# Reading a nanobody interface on profilin-1

The target is profilin-1 (pfn-1), an actin-binding protein from Caenorhabditis elegans: MSGWNAYIDTMTAAAPSIKRCAIVGAADGSVWARTEADNVFKASEEELKTFVALFNDVTQVPAKGADIEGVHYVVPRTEESLIFGKKENTGFFAVKTKSAVLIAVYEGPNEVAAQVRKAVESMQTYLNNAGY

The starting binder is a nanobody of 118 residues: EVQLVESGGGLVQPGGSLTLSCAASGFTFDDYALAWYRQAPGKKRELVAGISSGGDTVYMDSVKGRFTISRDNAKNSVYLQMNSLRAEDTAVYYCAAPKPEGYGFDYWGQGTLVTVSS

Computed backbone of the complex, before any changes:
Amino acid sequence: MSGWNAYIDTMTAAAPSIKRCAIVGAADGSVWARTEADNVFKASEEELKTFVALFNDVTQVPAKGADIEGVHYVVPRTEESLIFGKKENTGFFAVKTKSAVLIAVYEGPNEVAAQVRKAVESMQTYLNNAGY
Amino acid sequence: EVQLVESGGGLVQPGGSLTLSCAASGFTFDDYALAWYRQAPGKKRELVAGISSGGDTVYMDSVKGRFTISRDNAKNSVYLQMNSLRAEDTAVYYCAAPKPEGYGFDYWGQGTLVTVSS
């Protein structure tokens, strides 16, 4: 777990607007690492299992939106390995690697969203190149 | 060319109602979520309501129960029914759509002004 916690720290440092994030197994939503303490990522095991399964067919996600931490988001569009959602002044970006899904929940305007996206996509590329 | 044209803004008394409309063209309307944003004087733009391509909705907390977003895919239009209007609802309201290559609601209309005052 300590190695996976370093990736959480890397993402939150690269985009300080990330309020909570997690790395979860792509097959079953099991938590490999997450933000802890004051900013605990609170998604349930059942919710995460449902969430990672969205990557099995991302084309259906914009029709229904997505739920994370009990919050429903509108999903404007998707890409093969990317789901992102909006609600009020908050949002999320989720990207899939070979073995994992990276989830970052943030607050702020669209300018902040670009920083969050860059942070999670950089980690996606790194993990994929490392075989994960 | 993507175009989003808002209409229906105006002056209304507190407690009144307005319906905003947005006509969209230049993209495959049925495939995307759509949103209404607003920007009050001295404030940042905020998401008021969103509607998925399948009709699921989200609302900012202060408008929930008063505003209703809807869409008519046959007319390439999105609507915002605003009831029980309050002074704090005064803003320019924008219709928004995602770019196919973007990571948010990246296309915007010119906006329509809603003023709520006695």
């Amino acid at each position: 777990m300590s190695g996976w916690n370093a990736y959480i720290d890397t993402m939150t440092a690269a985009a300080p607007s990330i309020k909570r994030c997690a790395i979860v197994g792509a097959a079953d939503g099991s938590v490999w690492a997450r933000t802890e303490a004051d900013n605990v990522f609170k998604a349930s095991e059942e919710e995460l299992k449902t969430f990672v399964a969205l990557f099995n067919d991302v084309t259906q996600v914009p029709a229904k939106g997505a739920d994370i931490e009990g919050v429903h988001y509108v999903v404007p569009r998707t890409e093969e390995s990317l789901i992102f959602g909006k609600k009020e002044n908050t949002g999320f970006f989720a990207v899939k690697t070979k073995s994992a899904v990276l989830i970052a929940v943030y607050e702020g305007p669209n300018e902040v969203a670009a920083q969050v996206r860059k942070a999670v996509e950089s980690m996606q590329t790194y993990l994929n190149n490392a075989g994960y | 060319e993507v175009q989003l044209v808002e209409s229906g803004g105006g002056l209304v008394q507190p407690g009144g109602s307005l319906t905003l409309s947005c006509a969209a063209s230049g993209f495959t309307f049925d495939d995307y979520a759509l949103a209404w944003y607003r920007q009050a004087p001295g404030k940042k733009r905020e998401l008021v309501a969103g509607i998925s391509s399948g009709g699921d909705t989200v609302y900012m907390d202060s408008v929930k129960g008063r505003f209703t977003i809807s869409r008519d895919n046959a007319k390439n239009s999105v609507y915002l029914q605003m009831n029980s209007l309050r002074a704090e609802d005064t803003a320019v309201y924008y219709c928004a759509a995602p770019k196919p290559e973007g990571y948010g609601f990246d296309y915007w209309g010119q906006g329509t002004l809603v003023t709520v005052s006695s």

The site spans the target's helical P62–K64, strand H72–V74, loop residues P76 and R77, and patches around K86–E88 and R117. The binder's CDR1 loop meets target P76 and R77, CDR2 covers the helix and strand, CDR3 reaches from target V74 to R117, and the framework rests against target K86–E88.

Numbering runs sequentially along each chain, without an antibody scheme, and residues belong to the binder unless marked as the target's. All structures and outcomes here are computed predictions, and none has been confirmed by experiment. Each trial modifies the reference, the best design so far.

## Trial 1

Problem: A33 in CDR1 rests on target P76, and the backbone of K99 in CDR3 hydrogen-bonds to target R77. What does A33G+K99S do?

Solution: It scores below the reference, and its placement on the target is uncertain. Glycine removes the methyl group facing the proline and may loosen the loop, though this trial cannot separate the two mutations.

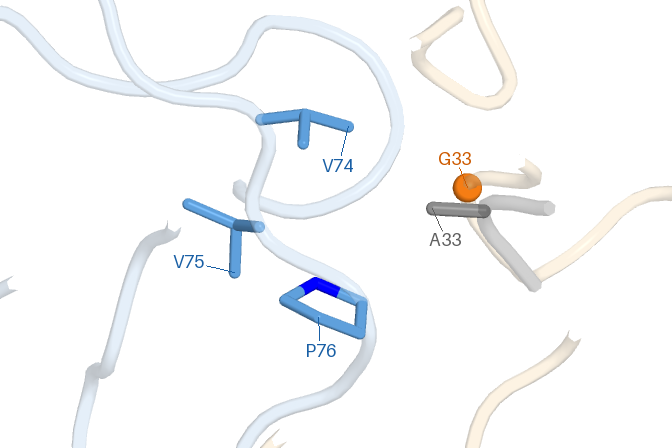
A33G beside target V74, V75 and P76, with old side chains gray, new ones orange and target residues blue. Only one of the repeated predictions is pictured each time, with dashes for its possible hydrogen bonds; the text counts only contacts that most of the models share.

## Trial 2

Problem: A33 sits against target P76, while T57 in CDR2 grazes target H72. How does A33L+T57L fare?

Solution: Predicted binding is far weaker, with no reliable bound arrangement. Leucine may be too large for the space beside target P76, but T57L could also contribute.

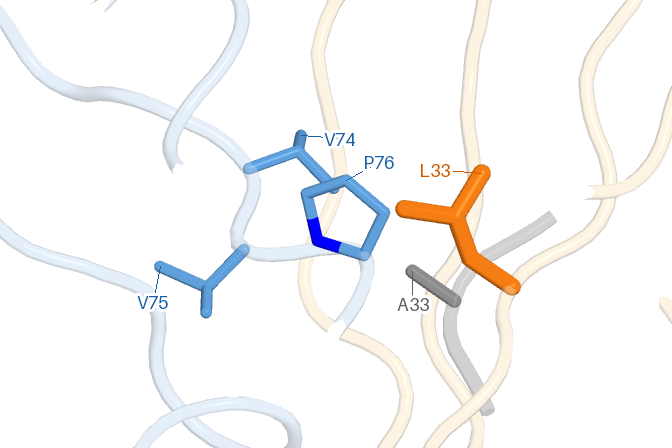
A33L beside target V74, V75 and P76.

## Trial 3

Problem: D31 in CDR1 only brushes target P62, and K99 bonds to target R77 through its backbone. What follows from D31N+K99S?

Solution: The variant scores level with the reference. Both contacts persist, as might be expected when one is marginal and the other needs no particular side chain. This points to A33G as the likelier problem in trial 1.

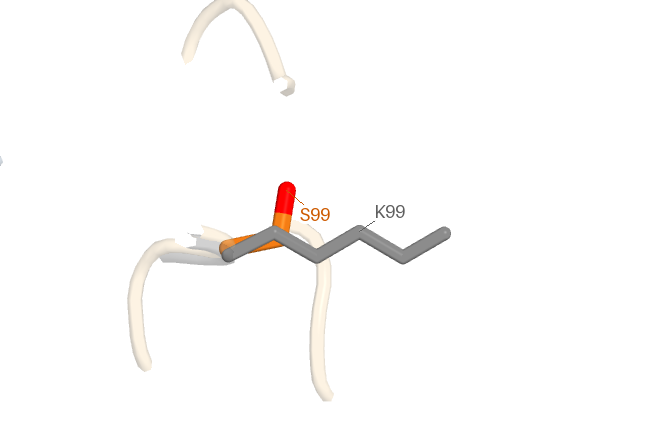
K99S, with no target residue near enough to draw.

## Trial 4

Problem: In CDR3, P100, E101 and G102 each make a backbone hydrogen bond to target R77. What is the effect of P100S+E101P+G102D?

Solution: It falls far below the reference and cannot be placed with confidence. Moving a proline and replacing a glycine both alter the shapes a backbone can adopt, so the turn around target R77 may be disrupted.

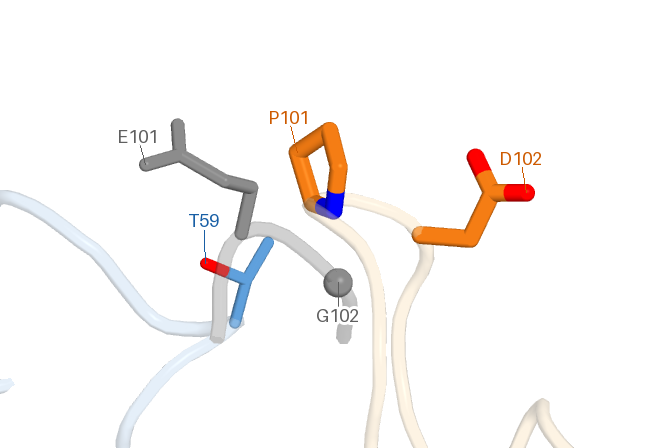
G102D and E101P with target T59, the old binder overlaid on the new pose.

## Trial 5

Problem: D31 skims target P62, framework M60 lies against target E88, and the K99 backbone holds target R77. How does D31N+M60A+K99T compare?

Solution: Predicted binding is weaker, and the complex is uncertain. Since D31N is tolerated in trial 3, suspicion falls on lost methionine packing or on a branched threonine in CDR3.

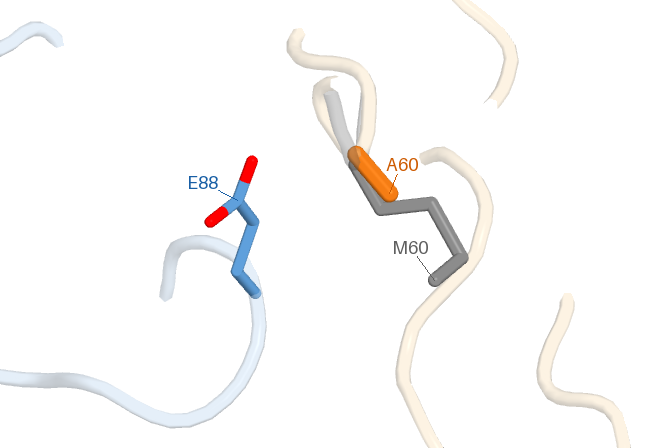
M60A beside target E88.

## Trial 6

Problem: Y32 in CDR1 leans on target R77, which also bonds to the K99 backbone. What happens with Y32W+K99S?

Solution: The pair scores above the reference and is carried forward. S99 keeps the backbone bond, while W32 only lightly touches target P76. Trial 3 suggests that K99S does little, but the contacts do not explain the gain.

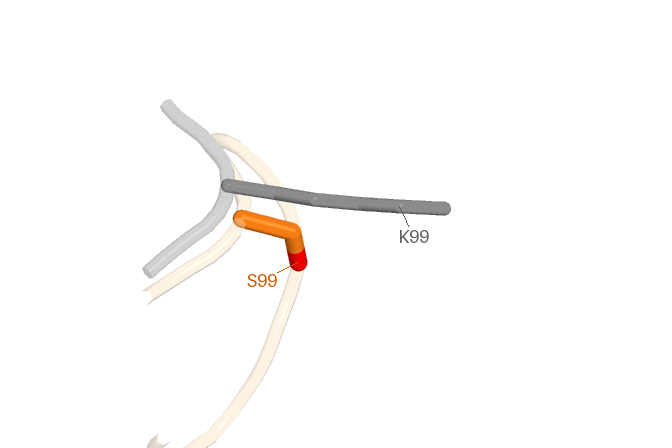
K99S, with no target residue within drawing range.

## Trial 7

Problem: W32 grazes target P76, and the P100 backbone bonds to target R77. What does W32Y+P100W bring?

Solution: Predicted binding is much weaker, and no dependable pose emerges. Restoring tyrosine may give back the previous gain, and a bulky indole in place of proline may also distort the CDR3 turn.

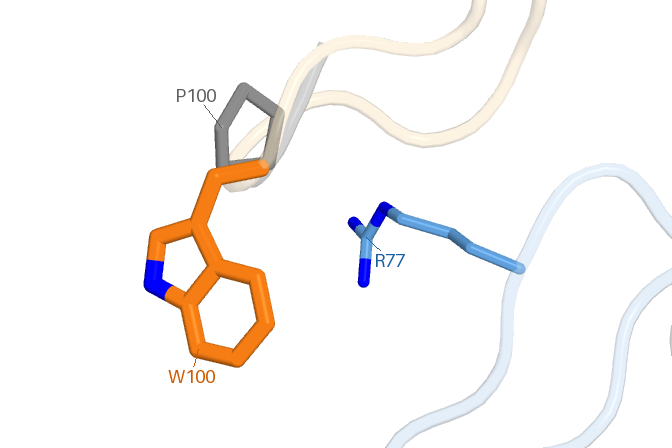
P100W beside target R77.

## Trial 8

Problem: W32 again starts at the edge of target P76, with P100 bonded to target R77. Where does W32Y+P100Y land?

Solution: It lands far below the reference, without a trustworthy placement. Y32 and S99 coexist comfortably in trial 3, so an aromatic residue at 100 is the likelier cause of both large losses.

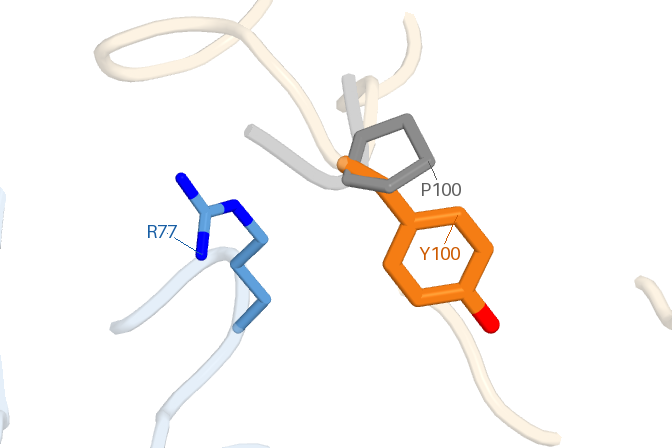
P100Y beside target R77.

## Trial 9

Problem: G104 in CDR3 makes faint contact with target P76, F84, K86 and N110. What does G104T do on its own?

Solution: Predicted binding is far weaker, and the pose becomes unreliable. A glycine with so many neighbors probably has no room for a branched side chain, or it may adopt a backbone shape that threonine resists.

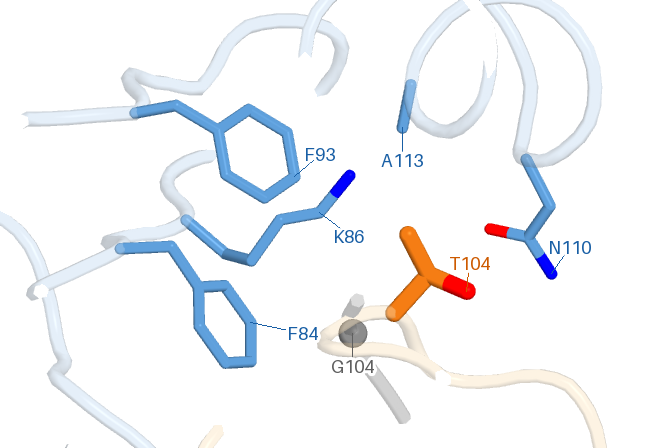
G104T among target F84, K86, F93, N110 and A113.

## Trial 10

Problem: W32 brushes target P76. In CDR2, S52 sits against target A63 and hydrogen-bonds to its backbone, while S53 shares a backbone-to-backbone bond with target P62. How does W32Y+S52G+S53T fare?

Solution: It scores far above the reference and replaces it. Y32 returns to target R77, and G52 gives up the serine's bond, merely grazing target P62 and V74. T53 keeps its backbone bond, presses against target P62 and hydrogen-bonds to the backbone of target A63. A33 also gains a backbone-to-backbone bond with target P76.

A smaller residue at 52 may let both loops settle closer while threonine's methyl group meets the proline ring, although no mutation is tested alone.

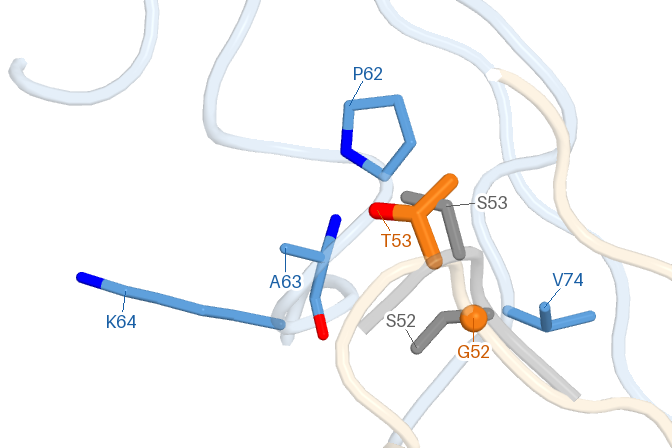
S53T and S52G beside target P62, A63, K64 and V74.

## Trial 11

Problem: A33 now both touches and hydrogen-bonds to target P76, and G54 in CDR2 skims target P62 and A63. What comes of A33M+G54V?

Solution: The variant scores far below the reference, with no convincing bound structure. As in trial 2, a larger residue at 33 may crowd target P76, though valine could also strain CDR2.

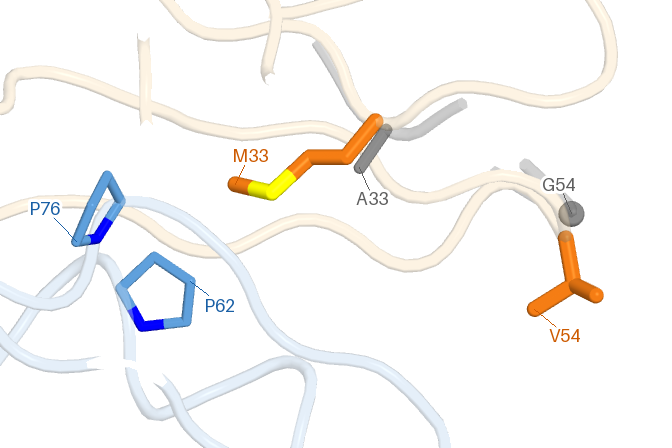
A33M and G54V with target P62 and P76, the old binder overlaid on the new pose.

## Trial 12

Problem: L34 in CDR1 has no consistent contact with the target, and I51 in CDR2 just reaches target V74. What does L34M+I51V do?

Solution: Predicted binding is stronger, and both mutations join the reference. M34 still lacks a steady contact and V51 still grazes target V74, so the contacts offer no explanation. Repacking beneath the loops is one possibility.

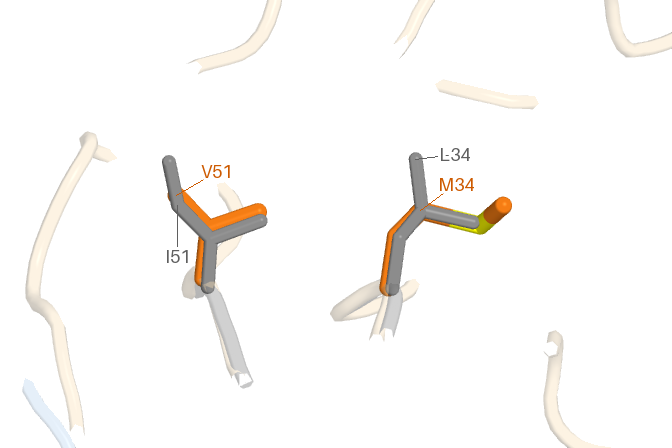
I51V and L34M, with no target residue close enough to show.

## Trial 13

Problem: S99 and P100 bond to target R77 through their backbones, and E101 brushes target R77 and R117. How does S99K+P100D+E101S compare?

Solution: Predicted binding is about unchanged, and the reference stays. K99 keeps its bond, D100 only skims target R77, and the S101 backbone bonds to target R117. Meanwhile, Y103 loses its packing against target F93, so gains and losses may cancel.

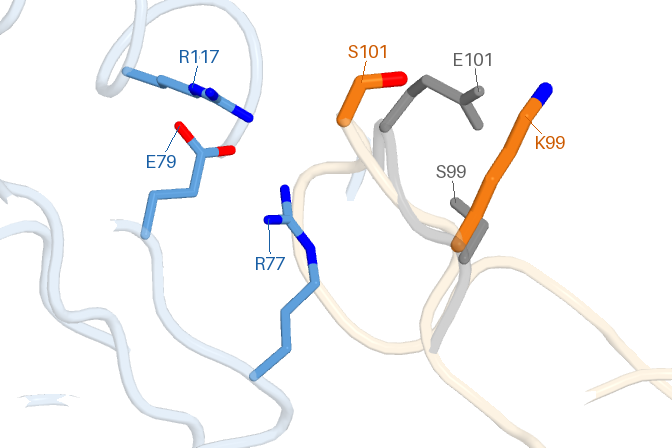
E101S and S99K with target R77, E79 and R117.

## Trial 14

Problem: G54 lightly touches target A63, as E101 does target R77 and R117. What follows from G54A+E101S?

Solution: It roughly ties with the reference and is not kept. A54 settles against target A63, and S101 remains peripheral. There appears to be room for a methyl group at 54 and little need for glutamate at 101.

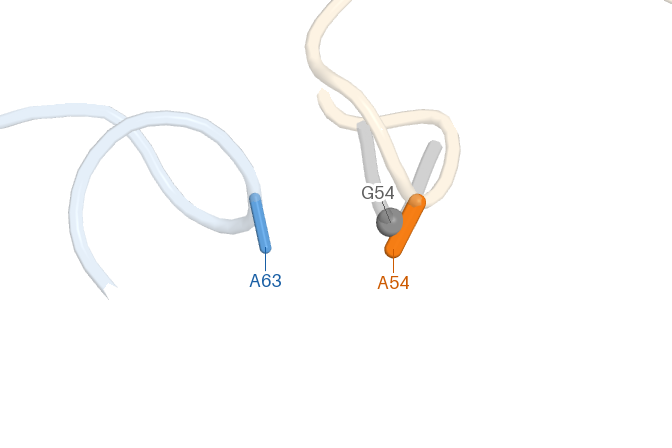
G54A beside target A63.

## Trial 15

Problem: D31 now has no lasting target contact, and G55 in CDR2 grazes target A63. What is the effect of D31T+G55D?

Solution: Predicted binding holds about steady, leaving the reference in place. T31 brushes target P76 and D55 brushes target A63. Both probably lie at the rim, where water can accommodate a change in charge.

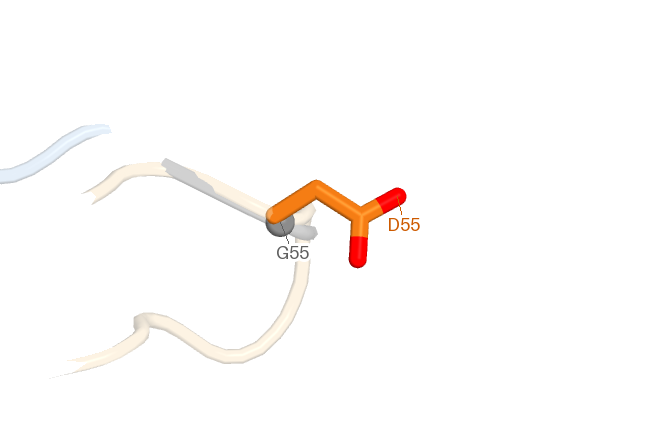
G55D, with no target residue near enough to draw.

## Trial 16

Problem: The P100 backbone hydrogen-bonds to target R77. What does P100D do alone?

Solution: It scores on a par with the reference and is set aside. D100 keeps the backbone bond but shows no salt bridge to the arginine. Proline thus seems dispensable, which makes bulk a likelier explanation than lost rigidity for trials 7 and 8.

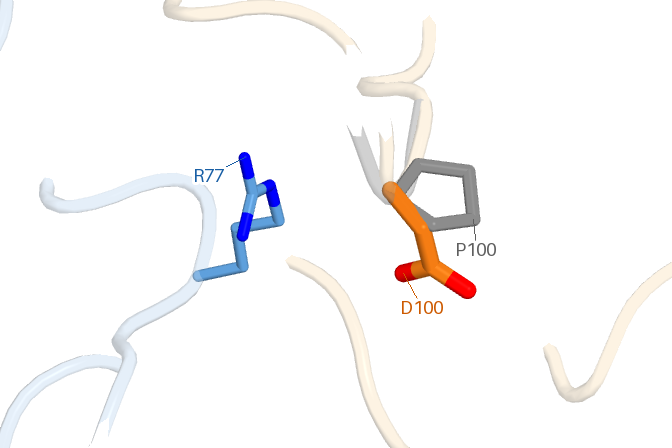
P100D beside target R77.

## Trial 17

Problem: G54 skims target A63, while the S99 and P100 backbones bond to target R77. Where does G54A+S99K+P100D land?

Solution: It scores slightly above the reference and is kept. A54 rests on target A63, K99 retains the backbone bond, and D100 only grazes target R77. The added packing may help, but each mutation also appears in an earlier neutral trial, so the small gain has no clear source.

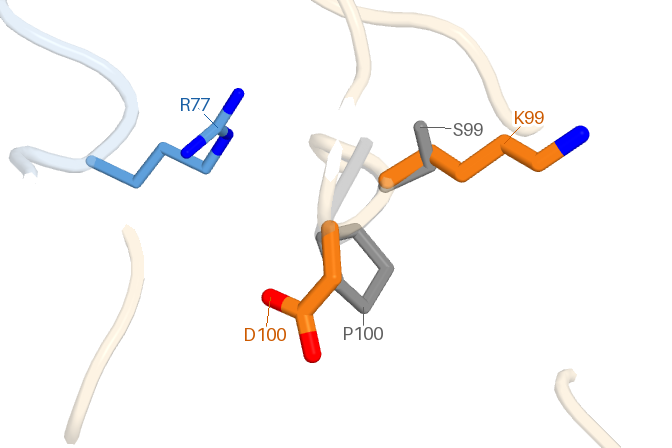
P100D and S99K beside target R77.

## The resulting design

The best design, from trial 17, carries L34M+I51V+S52G+S53T+G54A+P100D, with positions 32 and 99 back at their original residues. It scores far above the start and has a confidently predicted interface.

Its sequence is: EVQLVESGGGLVQPGGSLTLSCAASGFTFDDYAMAWYRQAPGKKRELVAGVGTAGDTVYMDSVKGRFTISRDNAKNSVYLQMNSLRAEDTAVYYCAAPKDEGYGFDYWGQGTLVTVSS

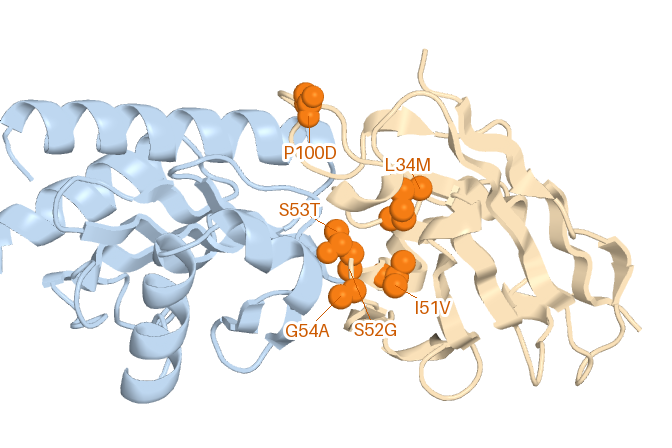
The final complex, with the target pale blue, the binder pale orange and side chains that differ from the start as orange spheres.

## What this target wants from a binder

The predictions favor a close backbone fit around target P76 and R77. A33 bonds to the proline's backbone, the K99 and G102 backbones hold the arginine, and Y32 and P98 pack alongside. Alanine suits position 33, since variants with glycine, leucine or methionine all score lower, though each carries a second mutation.

Against target P62 and A63, the favored CDR2 is compact, with glycine at 52, threonine at 53, and glycine or alanine at 54. M34 and V51 help as a pair despite minimal target contact.

Other modelled contacts are never tested singly. Aromatic Y103 covers target A113, A114 and R117, and F105 covers target V74, P76 and K86. Hydrophobic V58 lies along target H72–V74, and D56 hydrogen-bonds to target H72. In the framework, nonpolar L47 and M60 meet target K86–E88, while acidic D61 forms a salt bridge with target K87.

Positions 31 and 55 appear tolerant, 99 accepts lysine or serine, and 100 accepts proline or aspartate. The predictions argue against aromatic residues at 100, rewriting the proline and glycine pattern at 100–102, and placing threonine where G104 sits.